# Nanobody design against 7,8-dihydroneopterin aldolase

The target is 7,8-dihydroneopterin aldolase from Colwelliaceae.

Target sequence: MSSIYVEELEIYAILGITEEERKNKQKLIIDYWIDADIGRAMLSDDIDDCVNYRTINKKILEVVLNSSYKTIERLLGVLLDLIISFDGVLHVKLKVAKPGALRYTKNVSITAERSA

Starting nanobody, numbered sequentially along the chain: QVQLQESGGGLVQAGGSLRLSCAASGSILSFGNIGWYRQAPGKEREFVAGIPGYSGTKYADSVKGRFTISRDNAKNTVYLQMNSLKPEDTAVYYCAVIKLDATVGQLSNESKVKYWGQGTQVTVSS

All structures and shifts in binding described here are a computer model's predictions, not measurements.

## The CDR1 and CDR3 loops

Round 1 makes two changes to the nanobody, F31M in CDR1 and D101E in CDR3, and the pair is predicted to be harmful. Neither the start nor the variant docks reliably, so there are no contacts to explain the drop.

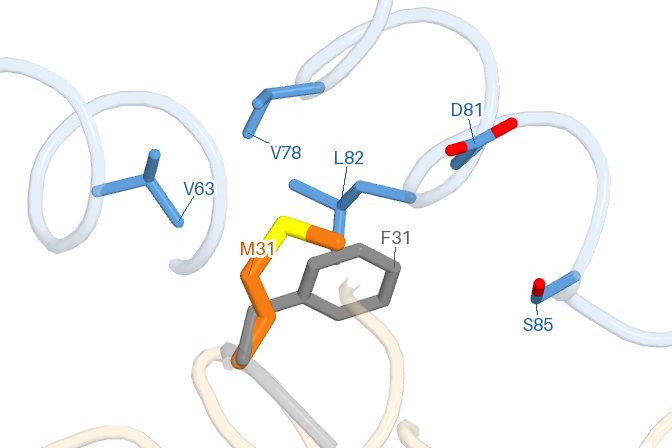
F31M near target Val63, Val78, Asp81 and Leu82, with the old side chain gray, the new one orange and target residues blue. Each close-up shows one of several predicted models, with close polar atoms joined by dashes; the text goes by what most predictions agree on, which may be fewer bonds.

In round 2, L100F in CDR3 ranks lower than the start. An aromatic ring replaces a smaller aliphatic side chain, and the placement stays uncertain.

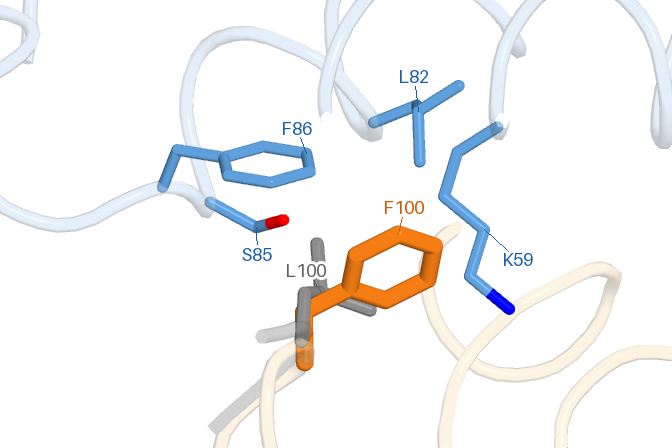
L100F near target Lys59, Leu82, Ser85 and Phe86.

Round 3 tests K99G, and predicted affinity is lower. Glycine removes a positive charge and may loosen CDR3, but without a dependable complex the cause is unknown.

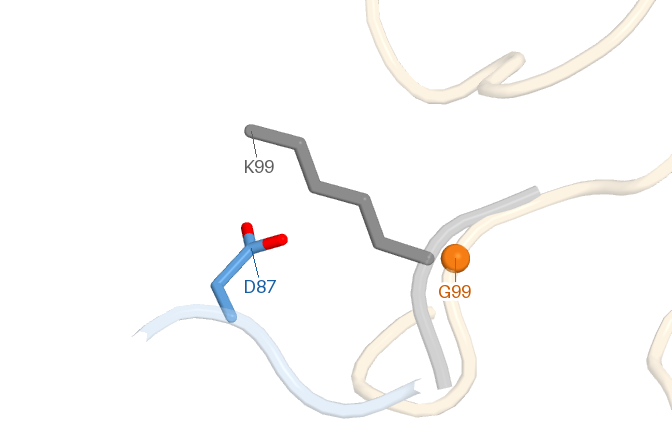
K99G near target Asp87.

L100I, in round 4, is predicted to be helpful and becomes the incumbent, the best design so far. The nanobody now takes a defined position, with Ile100 against the target's Lys59, Leu82 and Phe86. Isoleucine is the same size as leucine but branches closer to the backbone, which may better fit a hydrophobic patch formed by Leu82, Phe86 and the hydrocarbon stem of Lys59.

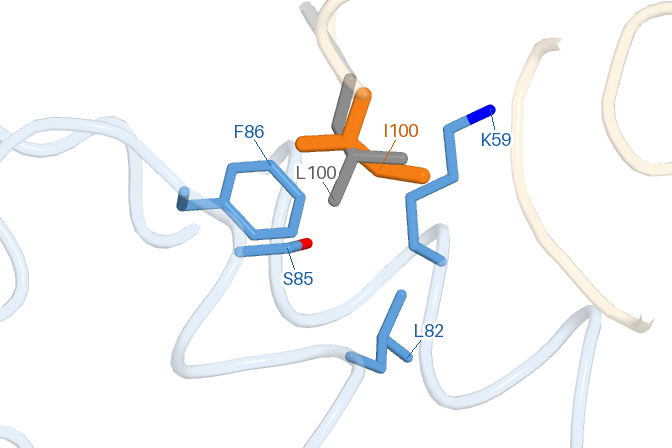
L100I beside target Lys59, Leu82, Ser85 and Phe86.

## The helical face of the target and its edges

Round 5 combines F31L with K114R in CDR3 and ranks far lower, with no reliable binding mode left. In the incumbent, Phe31 lies against target Val63, Val78, Asp81 and Leu82, while Lys114 hydrogen-bonds to the backbone of target Ser85. Leucine may cover that mostly nonpolar surface less well, or arginine may disturb the hydrogen bond; the round cannot separate them.

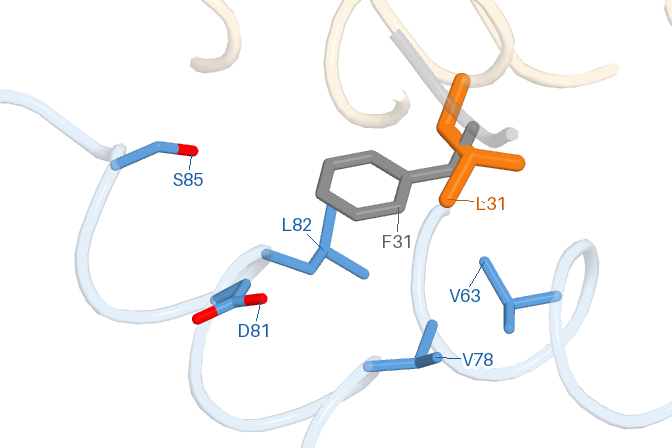
F31L beside target Val63, Val78, Asp81 and Leu82.

In round 6, Y54W in CDR2 and I100F together are predicted to be very harmful, and the docking becomes uncertain. Tyr54 had rested on target Glu62, and Ile100 on the patch around Leu82. Both replacements add bulk, so crowding is plausible, though neither can be blamed alone.

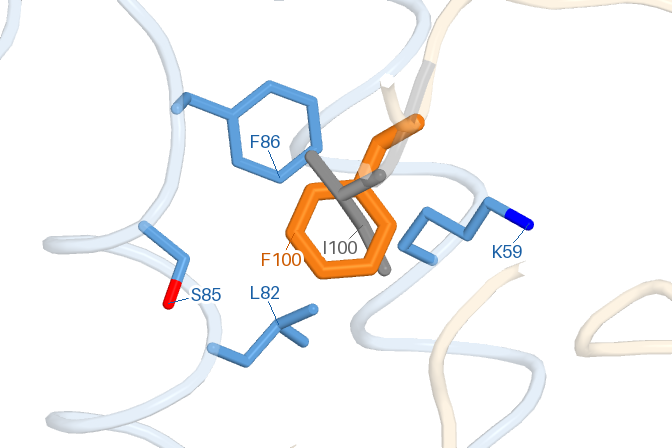
I100F beside target Lys59, Leu82, Ser85 and Phe86.

Round 7 pairs P52V in CDR2 with D101T; predicted affinity is higher, and both are kept. The binder's Asp101 only grazed target Thr55 and Phe86, whereas Thr101 sits against Phe86. An uncharged side chain with a methyl group plausibly suits that ring better than a carboxylate does. Position 52 makes no lasting contact before or after, but an indirect contribution remains possible.

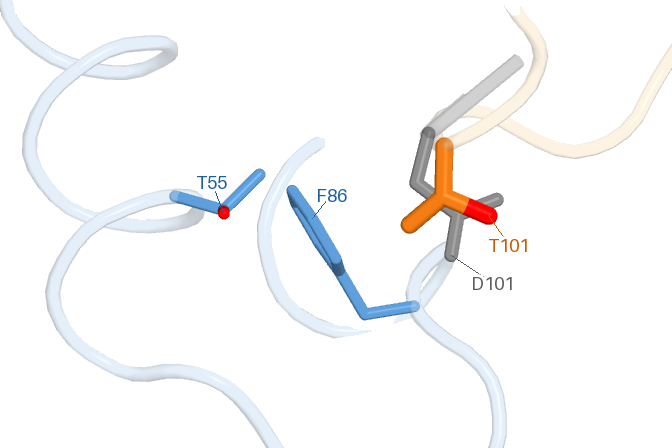
D101T beside target Thr55 and Phe86.

S27P and F31L, both in CDR1, rank far lower in round 8 and leave no well-defined complex. The binder's Ser27 had touched target Val78 and hydrogen-bonded to Asp81 through both side chain and backbone. Proline has neither a hydroxyl nor a backbone NH to donate. The loss of the Phe31 ring may also contribute.

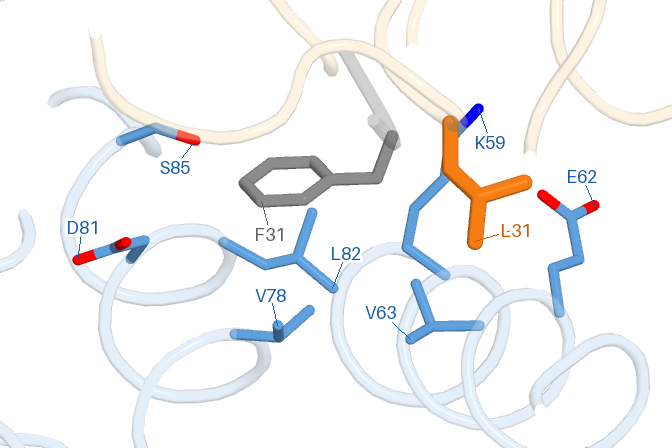
F31L beside target Val63, Val78, Asp81 and Leu82.

Round 9 introduces S27K and Y54N, and predicted affinity is much lower, with the nanobody's placement again unresolved. Lysine could in principle pair with target Asp81, but it gives up serine's short hydrogen-bonding side chain. Asparagine probably cannot span target Glu62, Val63 and Asn66 as the incumbent's Tyr54 does. Either loss could be responsible.

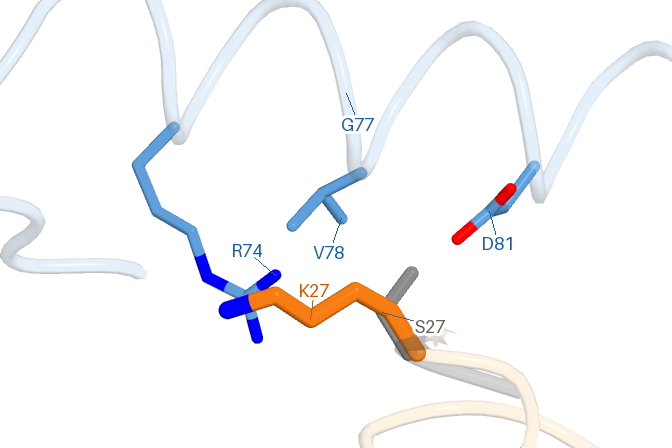
S27K, laid onto the earlier design's pose, beside target Arg74, Gly77, Val78 and Asp81.

In round 10, G26S with S27Y ranks far higher and becomes the incumbent. Tyr27 loses serine's side-chain hydrogen bond to target Asp81 but keeps the backbone one, and it spreads over Arg74, Gly77, Val78 and Asp81. Because Gly77 has no side chain, it probably leaves room for a flat ring to lie along the helix.

The binder's framework residues Asn73 and Ala74 also gain backbone hydrogen bonds to target Arg74, while Phe31 loses its contact with Val78. Ser26 only brushes Asp81, so tyrosine is the likelier source of the gain, although it is not tested alone.

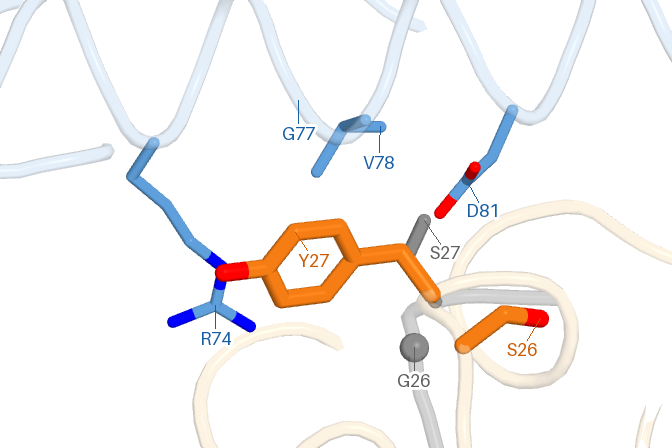
S27Y and G26S beside target Arg74, Gly77, Val78 and Asp81.

## The periphery of the loops

N109D in CDR3, tested in round 11, is predicted to be harmless but brings no gain, so the incumbent stands. Neither side chain makes sustained contact with the target, which likely explains why the added charge matters little.

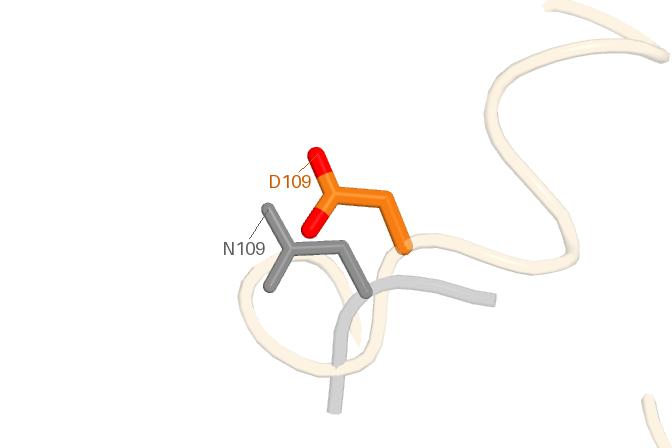
N109D, with no target residue close enough to draw.

Round 12 tries S55G in CDR2 together with N109D and ranks about level with the incumbent. Neither binder position engages the target before or after, and the pair is not kept.

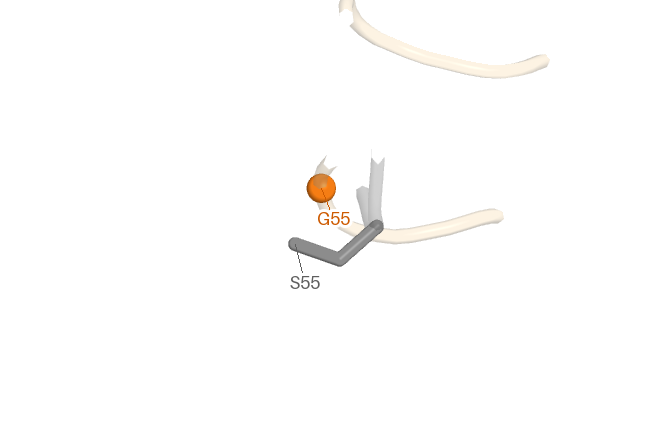
S55G, with no target residue close enough to draw.

For round 13, the changes are I28L in CDR1 and K99N, and predicted affinity is lower. Leu28 skims target Asp81 as well as the Ser85 that Ile28 approached, and Phe31 regains Val78. Position 99 stays at the fringe of target Asp87. These contacts do not explain the drop, though asparagine may forfeit a loose attraction between lysine and that acid.

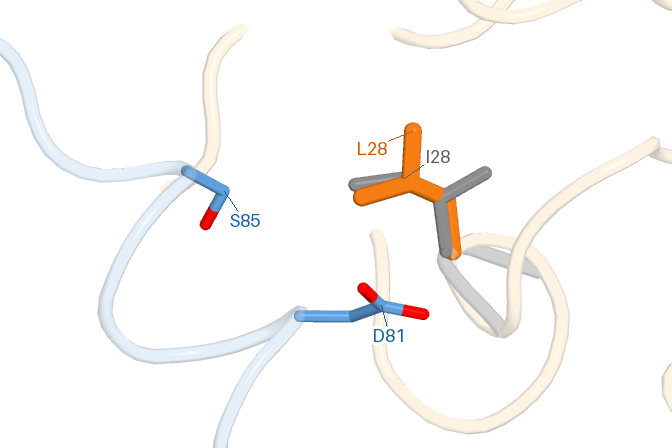
I28L beside target Asp81 and Ser85.

## The aromatic and aliphatic contacts

Round 14 makes Y27H, F31D and I100T at once; the set is predicted to be very harmful, and no trustworthy docking remains. Each swaps a contact residue for a smaller, more polar one. Histidine offers less ring to lay over target Gly77 and Val78, aspartate puts a negative charge where Phe31 met Asp81 and Leu82, and threonine brings a hydroxyl toward Leu82 and Phe86. Their separate effects are unknown.

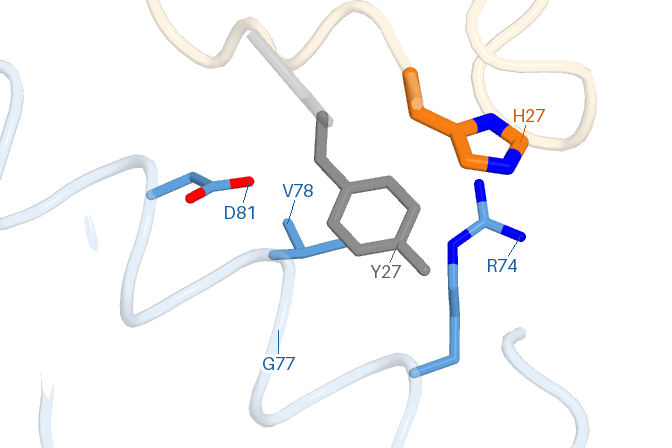
Y27H, laid onto the earlier design's pose, beside target Arg74, Gly77, Val78 and Asp81.

S30Y in CDR1, Y54I and T101N rank far lower in round 15, and the complex is no longer well defined. The binder's Ser30 was only just in reach of target Tyr69 and Arg74, and a large ring may not fit there. The other changes remove the ring lying on target Glu62, Val63 and Asn66 and the threonine against Phe86. Any of the three could matter.

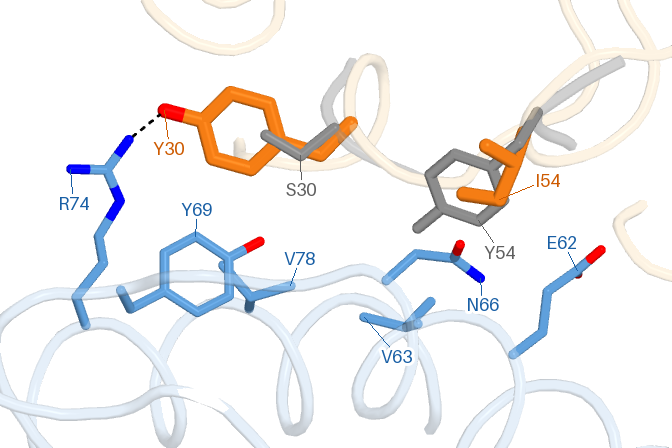
S30Y and Y54I beside target Glu62, Val63, Asn66, Tyr69, Arg74 and Val78.

With Y27K and F31P in round 16, predicted affinity is much lower and the binding mode is uncertain. CDR1 loses both rings that covered the target helix from Arg74 to Leu82. A flexible lysine is probably a poor substitute for a flat surface, and proline may also distort the loop.

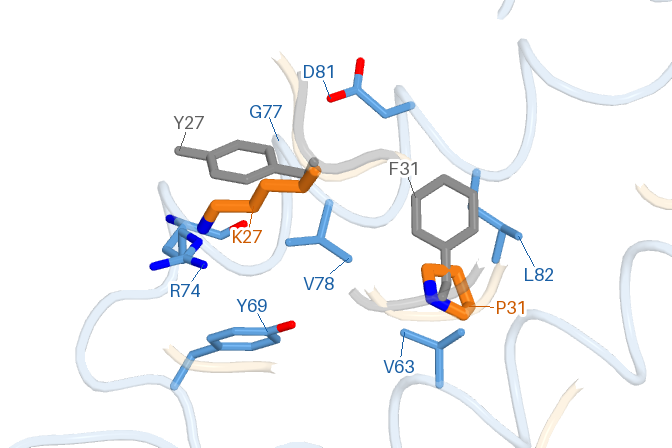
F31P and Y27K, laid onto the earlier design's pose, beside target Arg74, Gly77, Val78, Asp81 and Leu82.

## The loop bases and CDR3

Round 17 combines I34V in CDR1, S55G and I98L in CDR3, and the set is predicted to be helpful; all three enter the incumbent. None holds a contact with the target before or after, so the contacts offer no explanation. The changes may adjust how the loops are supported. S55G gave no gain alongside N109D, which hints at the other two without proving it.

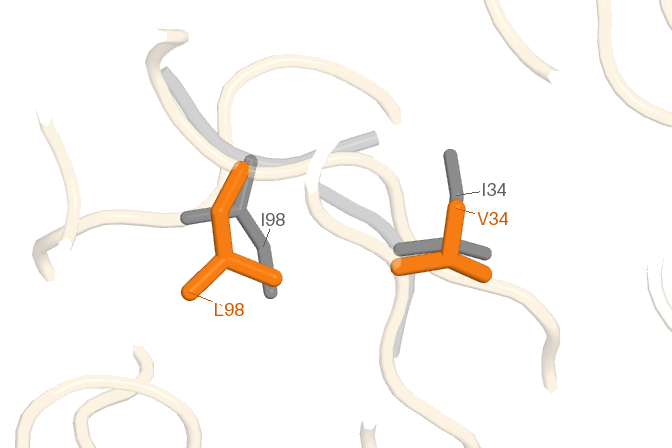
I34V and I98L, with no target residue close enough to draw.

In round 18, I100L restores the starting residue and ranks lower, so Ile100 stays. Leucine still meets target Leu82 and Phe86 but trades Lys59 for Ser85. Together with round 4, this suggests that side-chain shape matters here beyond hydrophobicity alone.

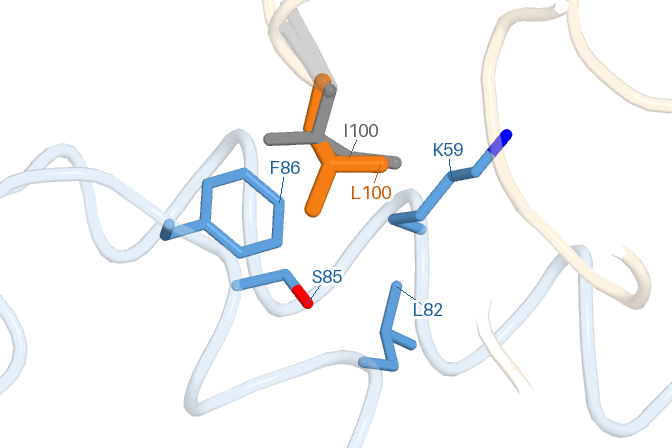
I100L beside target Lys59, Leu82, Ser85 and Phe86.

## The complete interface

The best design is the one from round 17, carrying G26S, S27Y, I34V, P52V, S55G, I98L, L100I and D101T. It ranks far higher than the start and has a confidently predicted interface.

Final sequence: QVQLQESGGGLVQAGGSLRLSCAASSYILSFGNVGWYRQAPGKEREFVAGIVGYGGTKYADSVKGRFTISRDNAKNTVYLQMNSLKPEDTAVYYCAVLKITATVGQLSNESKVKYWGQGTQVTVSS

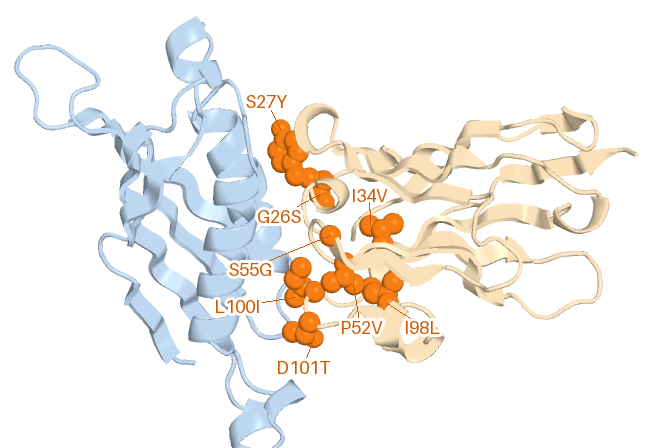
The whole final complex, with the target pale blue, the binder pale orange and side chains that differ from the start as orange spheres.

The predictions favor a binder that covers the target's helical face with three aromatic rings and one branched aliphatic side chain. Tyr27 lies over target Arg74, Gly77, Val78 and Asp81; Phe31 over Asp81 and Leu82; and Tyr54 over Glu62, Val63 and Asn66. Ile100 fits against target Lys59, Leu82 and Phe86, where it is preferred to leucine in two direct comparisons.

Polar contacts frame this surface. The binder's Tyr27, Asn73 and Ala74 make backbone hydrogen bonds, the first to target Asp81 and the others to target Arg74. The binder's Lys114 hydrogen-bonds to the backbone of target Ser85 and forms a salt bridge with Asp87. A small, uncharged threonine appears to suit binder position 101, although its contact with Phe86 is not among those of the final interface.

The predictions disfavor phenylalanine at binder position 100 and the removal of Lys99. They also argue against replacing Phe31 or Tyr54, or putting proline, lysine or histidine at position 27, though that evidence comes only from combined changes.